A binder for the HicA family toxin of an addiction module from Candidatus Peregrinibacteria faces a mixed chemical problem. The site combines a hydrophobic patch, exposed backbone groups and a rim of positive charge, so the binder must cover nonpolar surface while finding partners for the polar atoms beside it.

Target sequence: MPDFPEVPQERAARAFERLGFTVDRNKGKGGHYKVYGPSGKFTILPSHLRAKGLRCNIAKFIEREDVSLEAFREEL

Starting binder sequence: QDRLEQFEMNVFEEFIEIVQERNSPELEEFMDEFMDTYEEAAEALDEGDYELFYSLVEQLISQLRERLEDDDAEAIIQIIRKYLQ

In silico complex, binder last:
Amino acid sequence: MPDFPEVPQERAARAFERLGFTVDRNKGKGGHYKVYGPSGKFTILPSHLRAKGLRCNIAKFIEREDVSLEAFREEL
Amino acid sequence: QDRLEQFEMNVFEEFIEIVQERNSPELEEFMDEFMDTYEEAAEALDEGDYELFYSLVEQLISQLRERLEDDDAEAIIQIIRKYLQ
């Protein structure tokens, strides 16, 4: 199972941006961020990353955009 | 056990794929509400609180049927049920 760390939302958002993703911080209600990969596909970055399944989904999204989790961790 | 773990890993991703594919304002608007309930269900599952988990899944299904057109709601309900059997 991919392992995505428990980090603050804004730290994850900045890491995404350094790796070429686009983060829309002002879409929707409830403080969720919308994260677009280079392919144009997106996921939701919630304000809290406590649930293991959500972290796994985000890790899978990163890898499907051809970015290693190691590269992502280096930008945190 | 394996199916519940796959629920945690896959239901959200498959939901997002439908949202992106259908490009529907109703699905986009519902996405925040889905996230709130799904997140609680995933946390309940992590804690082993299966009674709460199934109650939150029923809440998800009810919200889908109330907020979405029948075709959209059924597509997402089938994703949910795929991992609960």

This 85-residue minibinder lays two helices across the target's Phe42, Ile44 and Leu54. The structures here are computed, and every effect on binding is a prediction drawn from them, with nothing measured. Each candidate is compared with the baseline, the best design so far. Mutations always refer to the binder.

## Candidate 1: F12L and Q20W

Is a binder with F12L and Q20W expected to bind less well than the starting design?

Result: No, it is predicted to bind about as well, and the baseline stays. In helix 1, Phe12 rests against the target's Ile44, Leu54 and Asn57, whereas the smaller leucine only grazes the last two. Trp20 trades glutamine's hydrogen bonds to the backbone of target Gly40 and Phe42 for packing against Gly40 and Lys41. Gains and losses may cancel.

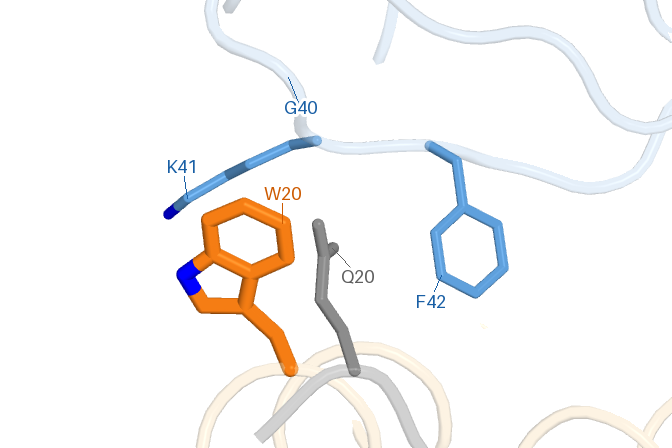
Q20W beside target Gly40, Lys41 and Phe42, with the old side chain in gray, the new one in orange and target residues in blue. Each close-up shows one of several predicted models, with close polar atoms joined by dashes; only those that persist from model to model count as bonds in the text.

## Candidate 2: Y38F and E47D

With Y38F and E47D in helix 2, does the modelled binder hold on as well as before?

Result: Yes, and it is predicted to hold even better, so both mutations enter the baseline. Phe38 lies against target Leu54 as tyrosine did, and losing the hydroxyl may suit that nonpolar neighbour. Neither residue at position 47 makes a lasting contact in this comparison. The contacts do not reveal which mutation helps.

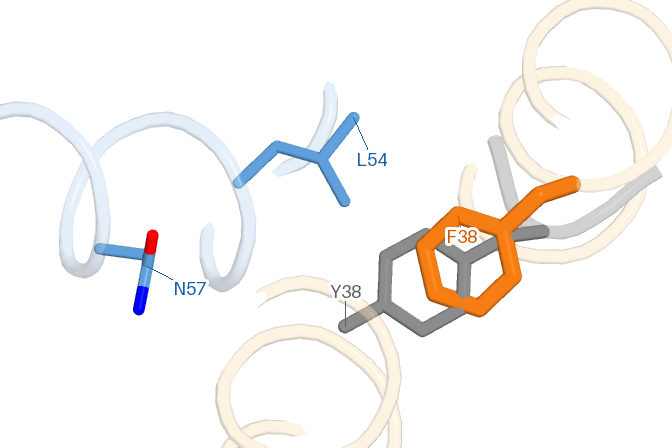
Y38F near target Leu54 and Asn57.

## Candidate 3: I16T

Would you expect I16T to push affinity up or down?

Result: Down, by prediction, so Ile16 stays. From helix 1, isoleucine covers Phe42 and Thr43 on a target strand, while threonine reaches only Phe42. Binder Phe12 also loses touch with Leu54 and Asn57. A smaller, more polar side chain probably covers this patch less well.

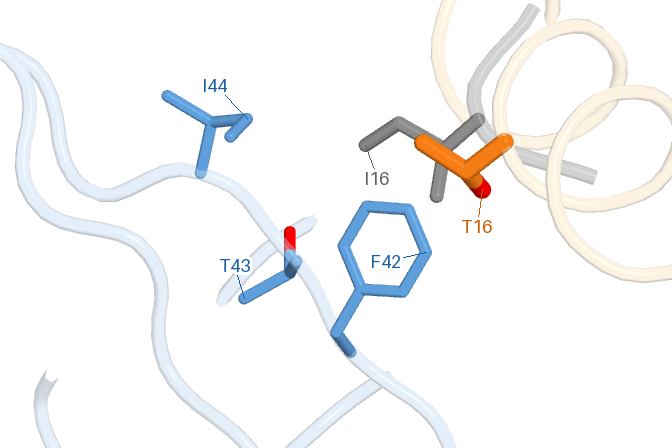
I16T beside target Phe42, Thr43 and Ile44.

## Candidate 4: E33R and F38R

Could E33R and F38R strengthen binding?

Result: No, they are predicted to weaken it and are dropped. Position 33 has no stable contact either way. Arg38 still meets target Leu54 and adds a hydrogen bond to Asn57, but binder Met9 and Phe12 lose some packing. Added positive charge may be unwelcome near this basic target, though either mutation could be responsible.

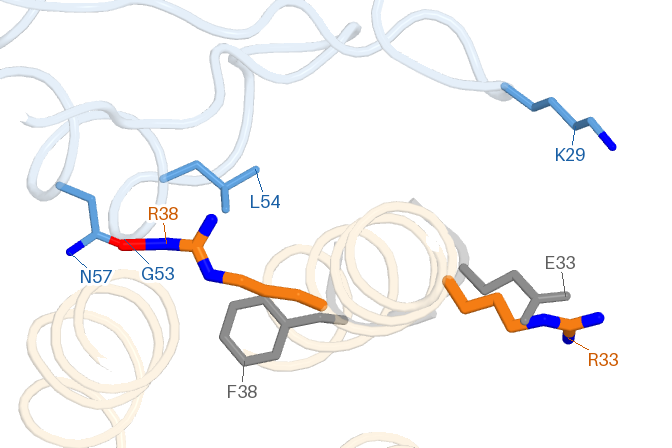
F38R and E33R with target Lys29, Gly53, Leu54 and Asn57.

## Candidate 5: E8V

Can E8V be regarded as beneficial?

Result: Yes, predicted binding improves, and Val8 joins the baseline. In helix 1, Glu8 touches target Gly53 and hydrogen-bonds to its backbone. Valine gives up that bond but packs against both Gly53 and Leu54. Extending the nonpolar cover seems worth more here than a hydrogen bond, which water can also supply.

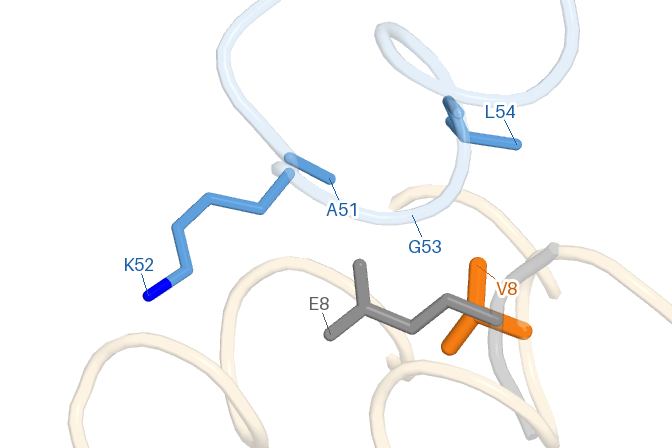
E8V beside target Ala51, Lys52, Gly53 and Leu54.

## Candidate 6: F12M and D36E

Does the variant with F12M and D36E bind less well than the baseline?

Result: No, predicted binding is about level, and neither is adopted. Met12 reaches the same target residues as phenylalanine, suggesting that an aromatic ring is unnecessary. In helix 2, the longer Glu36 loses aspartate's hydrogen bond to target His32, with no evident net cost to the pair.

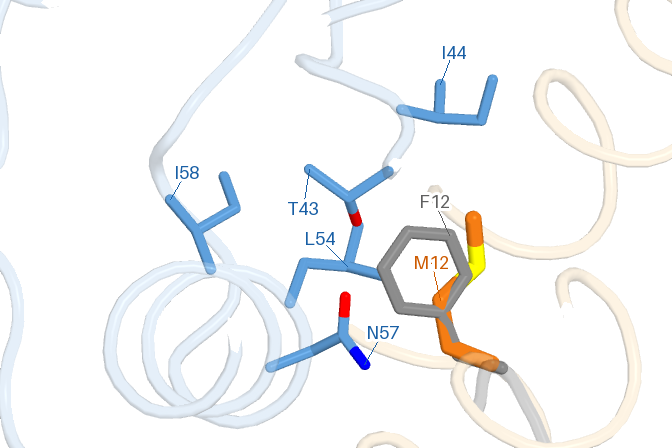
F12M among target Thr43, Ile44, Leu54, Asn57 and Ile58.

## Candidate 7: F12Q

Does the binder keep its hold with F12Q?

Result: Yes, and the predicted hold is better, so Gln12 is carried forward. Phenylalanine's packing against target Ile44, Leu54 and Asn57 gives way to a hydrogen bond with Asn57. Binder Glu39 also gains a bond to the backbone of target Ser47. Glutamine's amide may satisfy Asn57 in a way that phenylalanine, leucine and methionine side chains cannot.

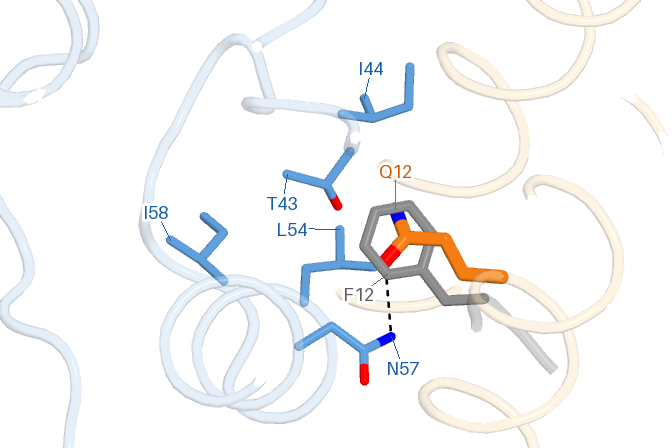
F12Q among target Thr43, Ile44, Leu54, Asn57 and Ile58.

## Candidate 8: M9T and D46F

Which way do M9T and D46F move affinity?

Result: Neither way, the prediction suggests, so the baseline stands. In helix 1, Thr9 keeps methionine's packing on target Met1, Cys56 and Asn57, but hydrogen-bonds to the Gly53 backbone instead of to Asn57. In helix 2, Phe46 exchanges aspartate's bond to the Lys52 backbone for broader packing across Arg50, Ala51 and Lys52. These trades appear to balance.

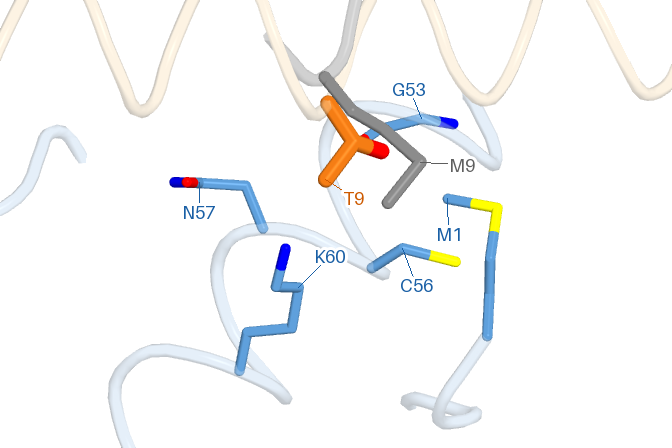
M9T with target Met1, Gly53, Cys56, Asn57 and Lys60.

## Candidate 9: E5F and V19I

Might E5F and V19I, both in helix 1, boost binding?

Result: No, predicted binding falls, and both are discarded. Phe5 spreads over target Met1, Lys52, Gly53 and Cys56 but loses glutamate's bond to the Gly53 backbone. Ile19 loses valine's faint contact with target Phe42, and binder Met31 also slips off that ring. The extra bulk may disturb the fit, though the two effects cannot be separated.

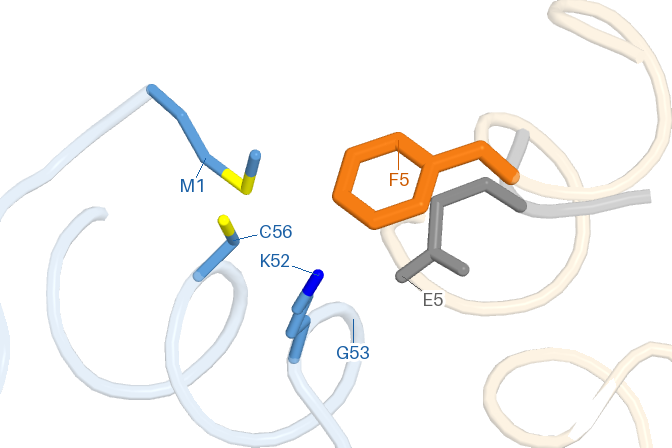
E5F beside target Met1, Lys52, Gly53 and Cys56.

## Candidate 10: D36I and E39D

Are D36I and E39D good for engaging the target?

Result: No, the pair is predicted to be detrimental and is rejected. Ile36 packs on target Lys29 and Gly30 but cannot keep aspartate's hydrogen bonds to Gly31 and His32. Glu39 reaches from helix 2 to the backbone of Ser47 and His48 in a target loop, while the shorter aspartate bonds to His32 instead. Either loss could matter.

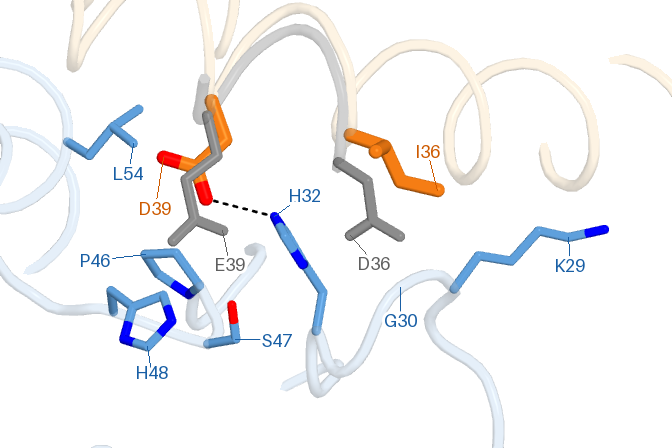
E39D and D36I with target Lys29, Gly30, His32, Pro46, Ser47, His48 and Leu54.

## Candidate 11: I16L and E39D

Does E39D bind less well than the baseline when paired with I16L?

Result: Yes, less well in the model, so neither is kept. Leu16 retains target Thr43 and Ile44 but loses Phe42. Asp39 again misses the Ser47 and His48 backbone. That repeated loss suggests aspartate is too short, although E39D is never tested alone.

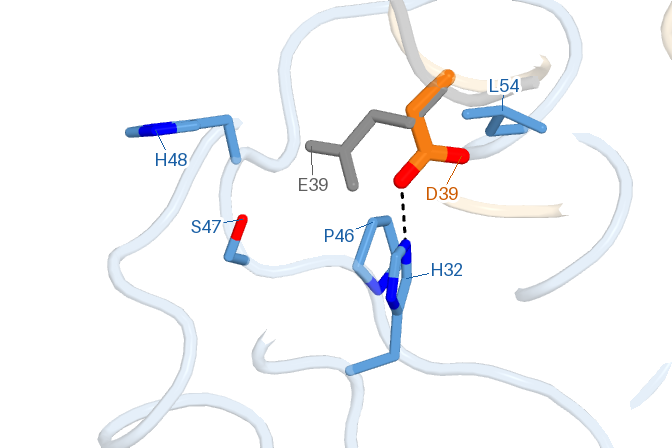
E39D with target His32, Pro46, Ser47, His48 and Leu54.

## Candidate 12: E39A

With E39A alone, does the binder hold on as well as before?

Result: No, its predicted hold is far weaker, and Glu39 stays. Alanine merely brushes target Leu54, giving up the packing on Pro46 and Ser47 and both backbone hydrogen bonds. Glutamate probably suits this spot because its carbon chain spans the gap and its carboxylate can accept hydrogen bonds from the loop.

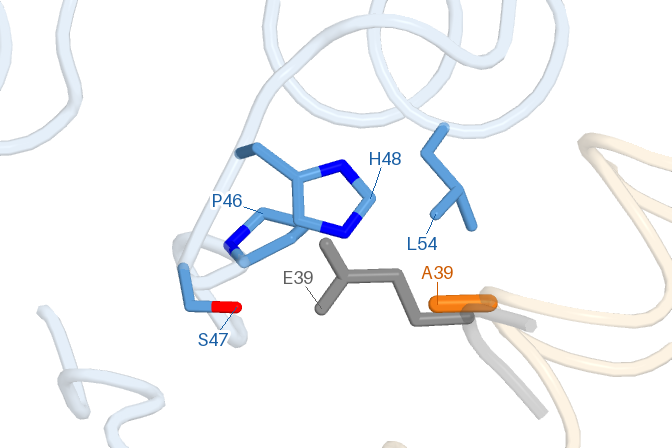
E39A beside target Pro46, Ser47, His48 and Leu54.

## Candidate 13: E5V and E33I

Do you think E5V and E33I send affinity up or down?

Result: Up, by prediction, and both enter the baseline. Val5 loses glutamate's bond to the target Gly53 backbone and only skims Lys52 and Gly53. Ile33 loses a marginal contact with target Lys29. Binder Met35 gains packing on target His32, but the contacts do not clearly explain the improvement or assign it to either mutation.

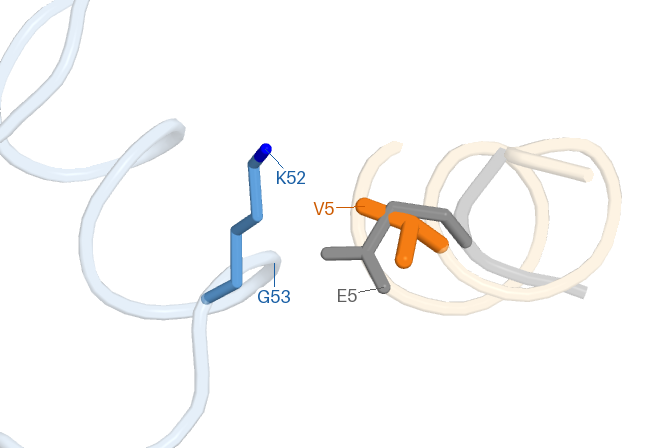
E5V near target Lys52 and Gly53.

## Candidate 14: E28H

Could E28H tighten binding?

Result: No, predicted binding stays about level, and Glu28 remains. In helix 2, histidine replaces a salt bridge to target Lys34 with a hydrogen bond and adds packing on Phe42. The new contacts may make up for the lost charge pair.

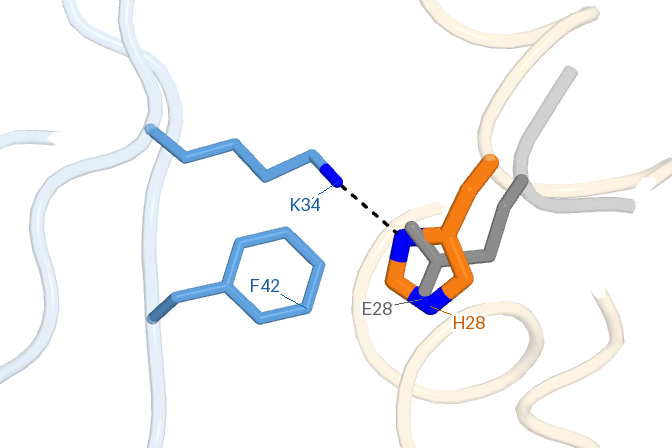
E28H beside target Lys34 and Phe42.

## Candidate 15: Q6L and E43K

Can Q6L and E43K be counted as helpful?

Result: No, they are predicted to harm binding and are left out. In helix 1, Leu6 loses glutamine's light touch on target Met1. In helix 2, Glu43 lies against target Arg50, which lysine scarcely reaches. Repulsion between the two positive charges is plausible, though Q6L may contribute.

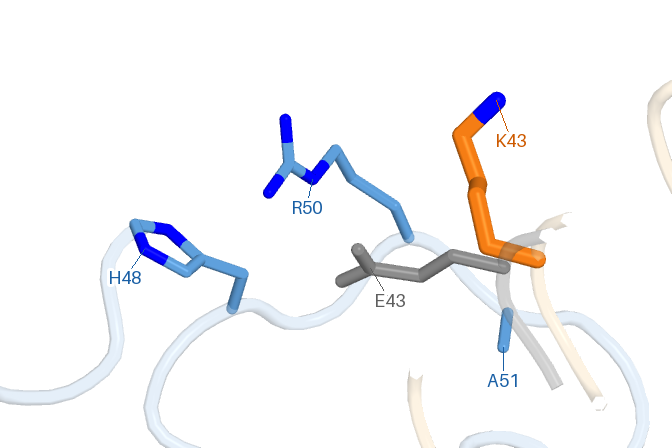
E43K near target His48, Arg50 and Ala51.

## Candidate 16: E43Q

Does the E43Q variant bind less well than the baseline?

Result: Yes, predicted binding is weaker, so Glu43 stays. Glutamine is similar in size and still packs on target Arg50, but carries no charge. Together with the lysine variant, this suggests that negative charge matters here even without a steady salt bridge.

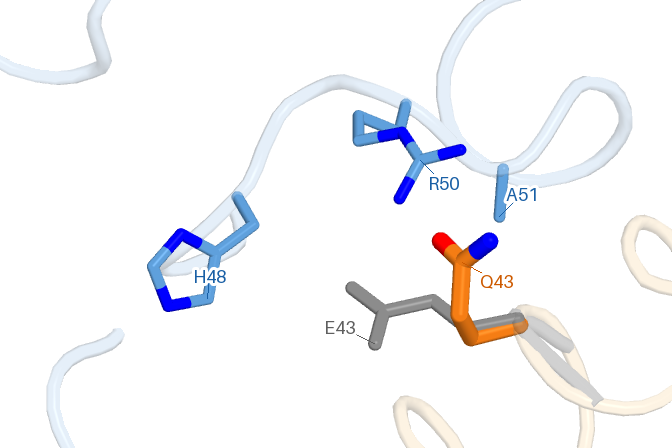
E43Q near target His48, Arg50 and Ala51.

## What this target wants

The best design is candidate 13, which carries E5V, E8V, F12Q, E33I, Y38F and E47D. It is predicted to bind far better than the starting design, with a confidently modelled interface.

Final binder sequence: QDRLVQFVMNVQEEFIEIVQERNSPELEEFMDIFMDTFEEAAEALDDGDYELFYSLVEQLISQLRERLEDDDAEAIIQIIRKYLQ

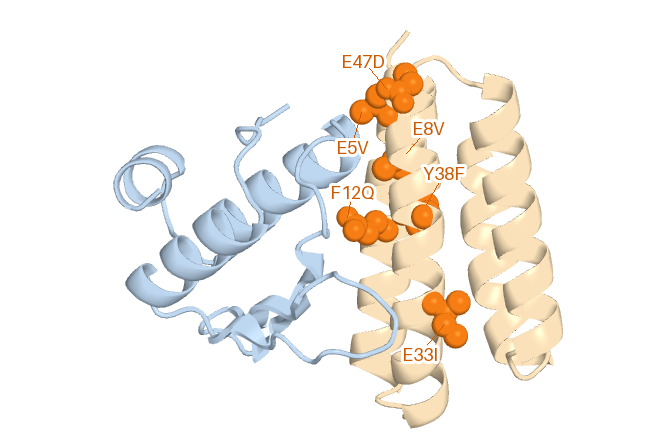
The final complex, with the target in pale blue, the binder in pale orange and side chains that differ from the start as orange spheres.

The predictions favor a nonpolar centre, with binder Val8 and Phe38 on target Leu54, and Ile16 on the strand from Phe42 to Ile44. Binder Met31 and Met35 add to that cover, though neither is varied. Beside this patch, they favor glutamine at position 12 to pair with target Asn57.

The strongest predicted preference is for glutamate at binder position 39, long enough to reach the backbone of target Ser47 and His48. Negative charge is also favored at position 43, next to target Arg50. In the final model, binder Asp47 forms a salt bridge with that arginine, and Glu13 pairs with target Lys60 and Arg64. Position 28 appears more tolerant, accepting glutamate or histidine.

The predictions argue against shortening position 39, putting a small polar residue at 16 or removing the charge at 43. Added positive charge and extra bulk at position 5 also look unpromising, although that evidence comes only from paired mutations.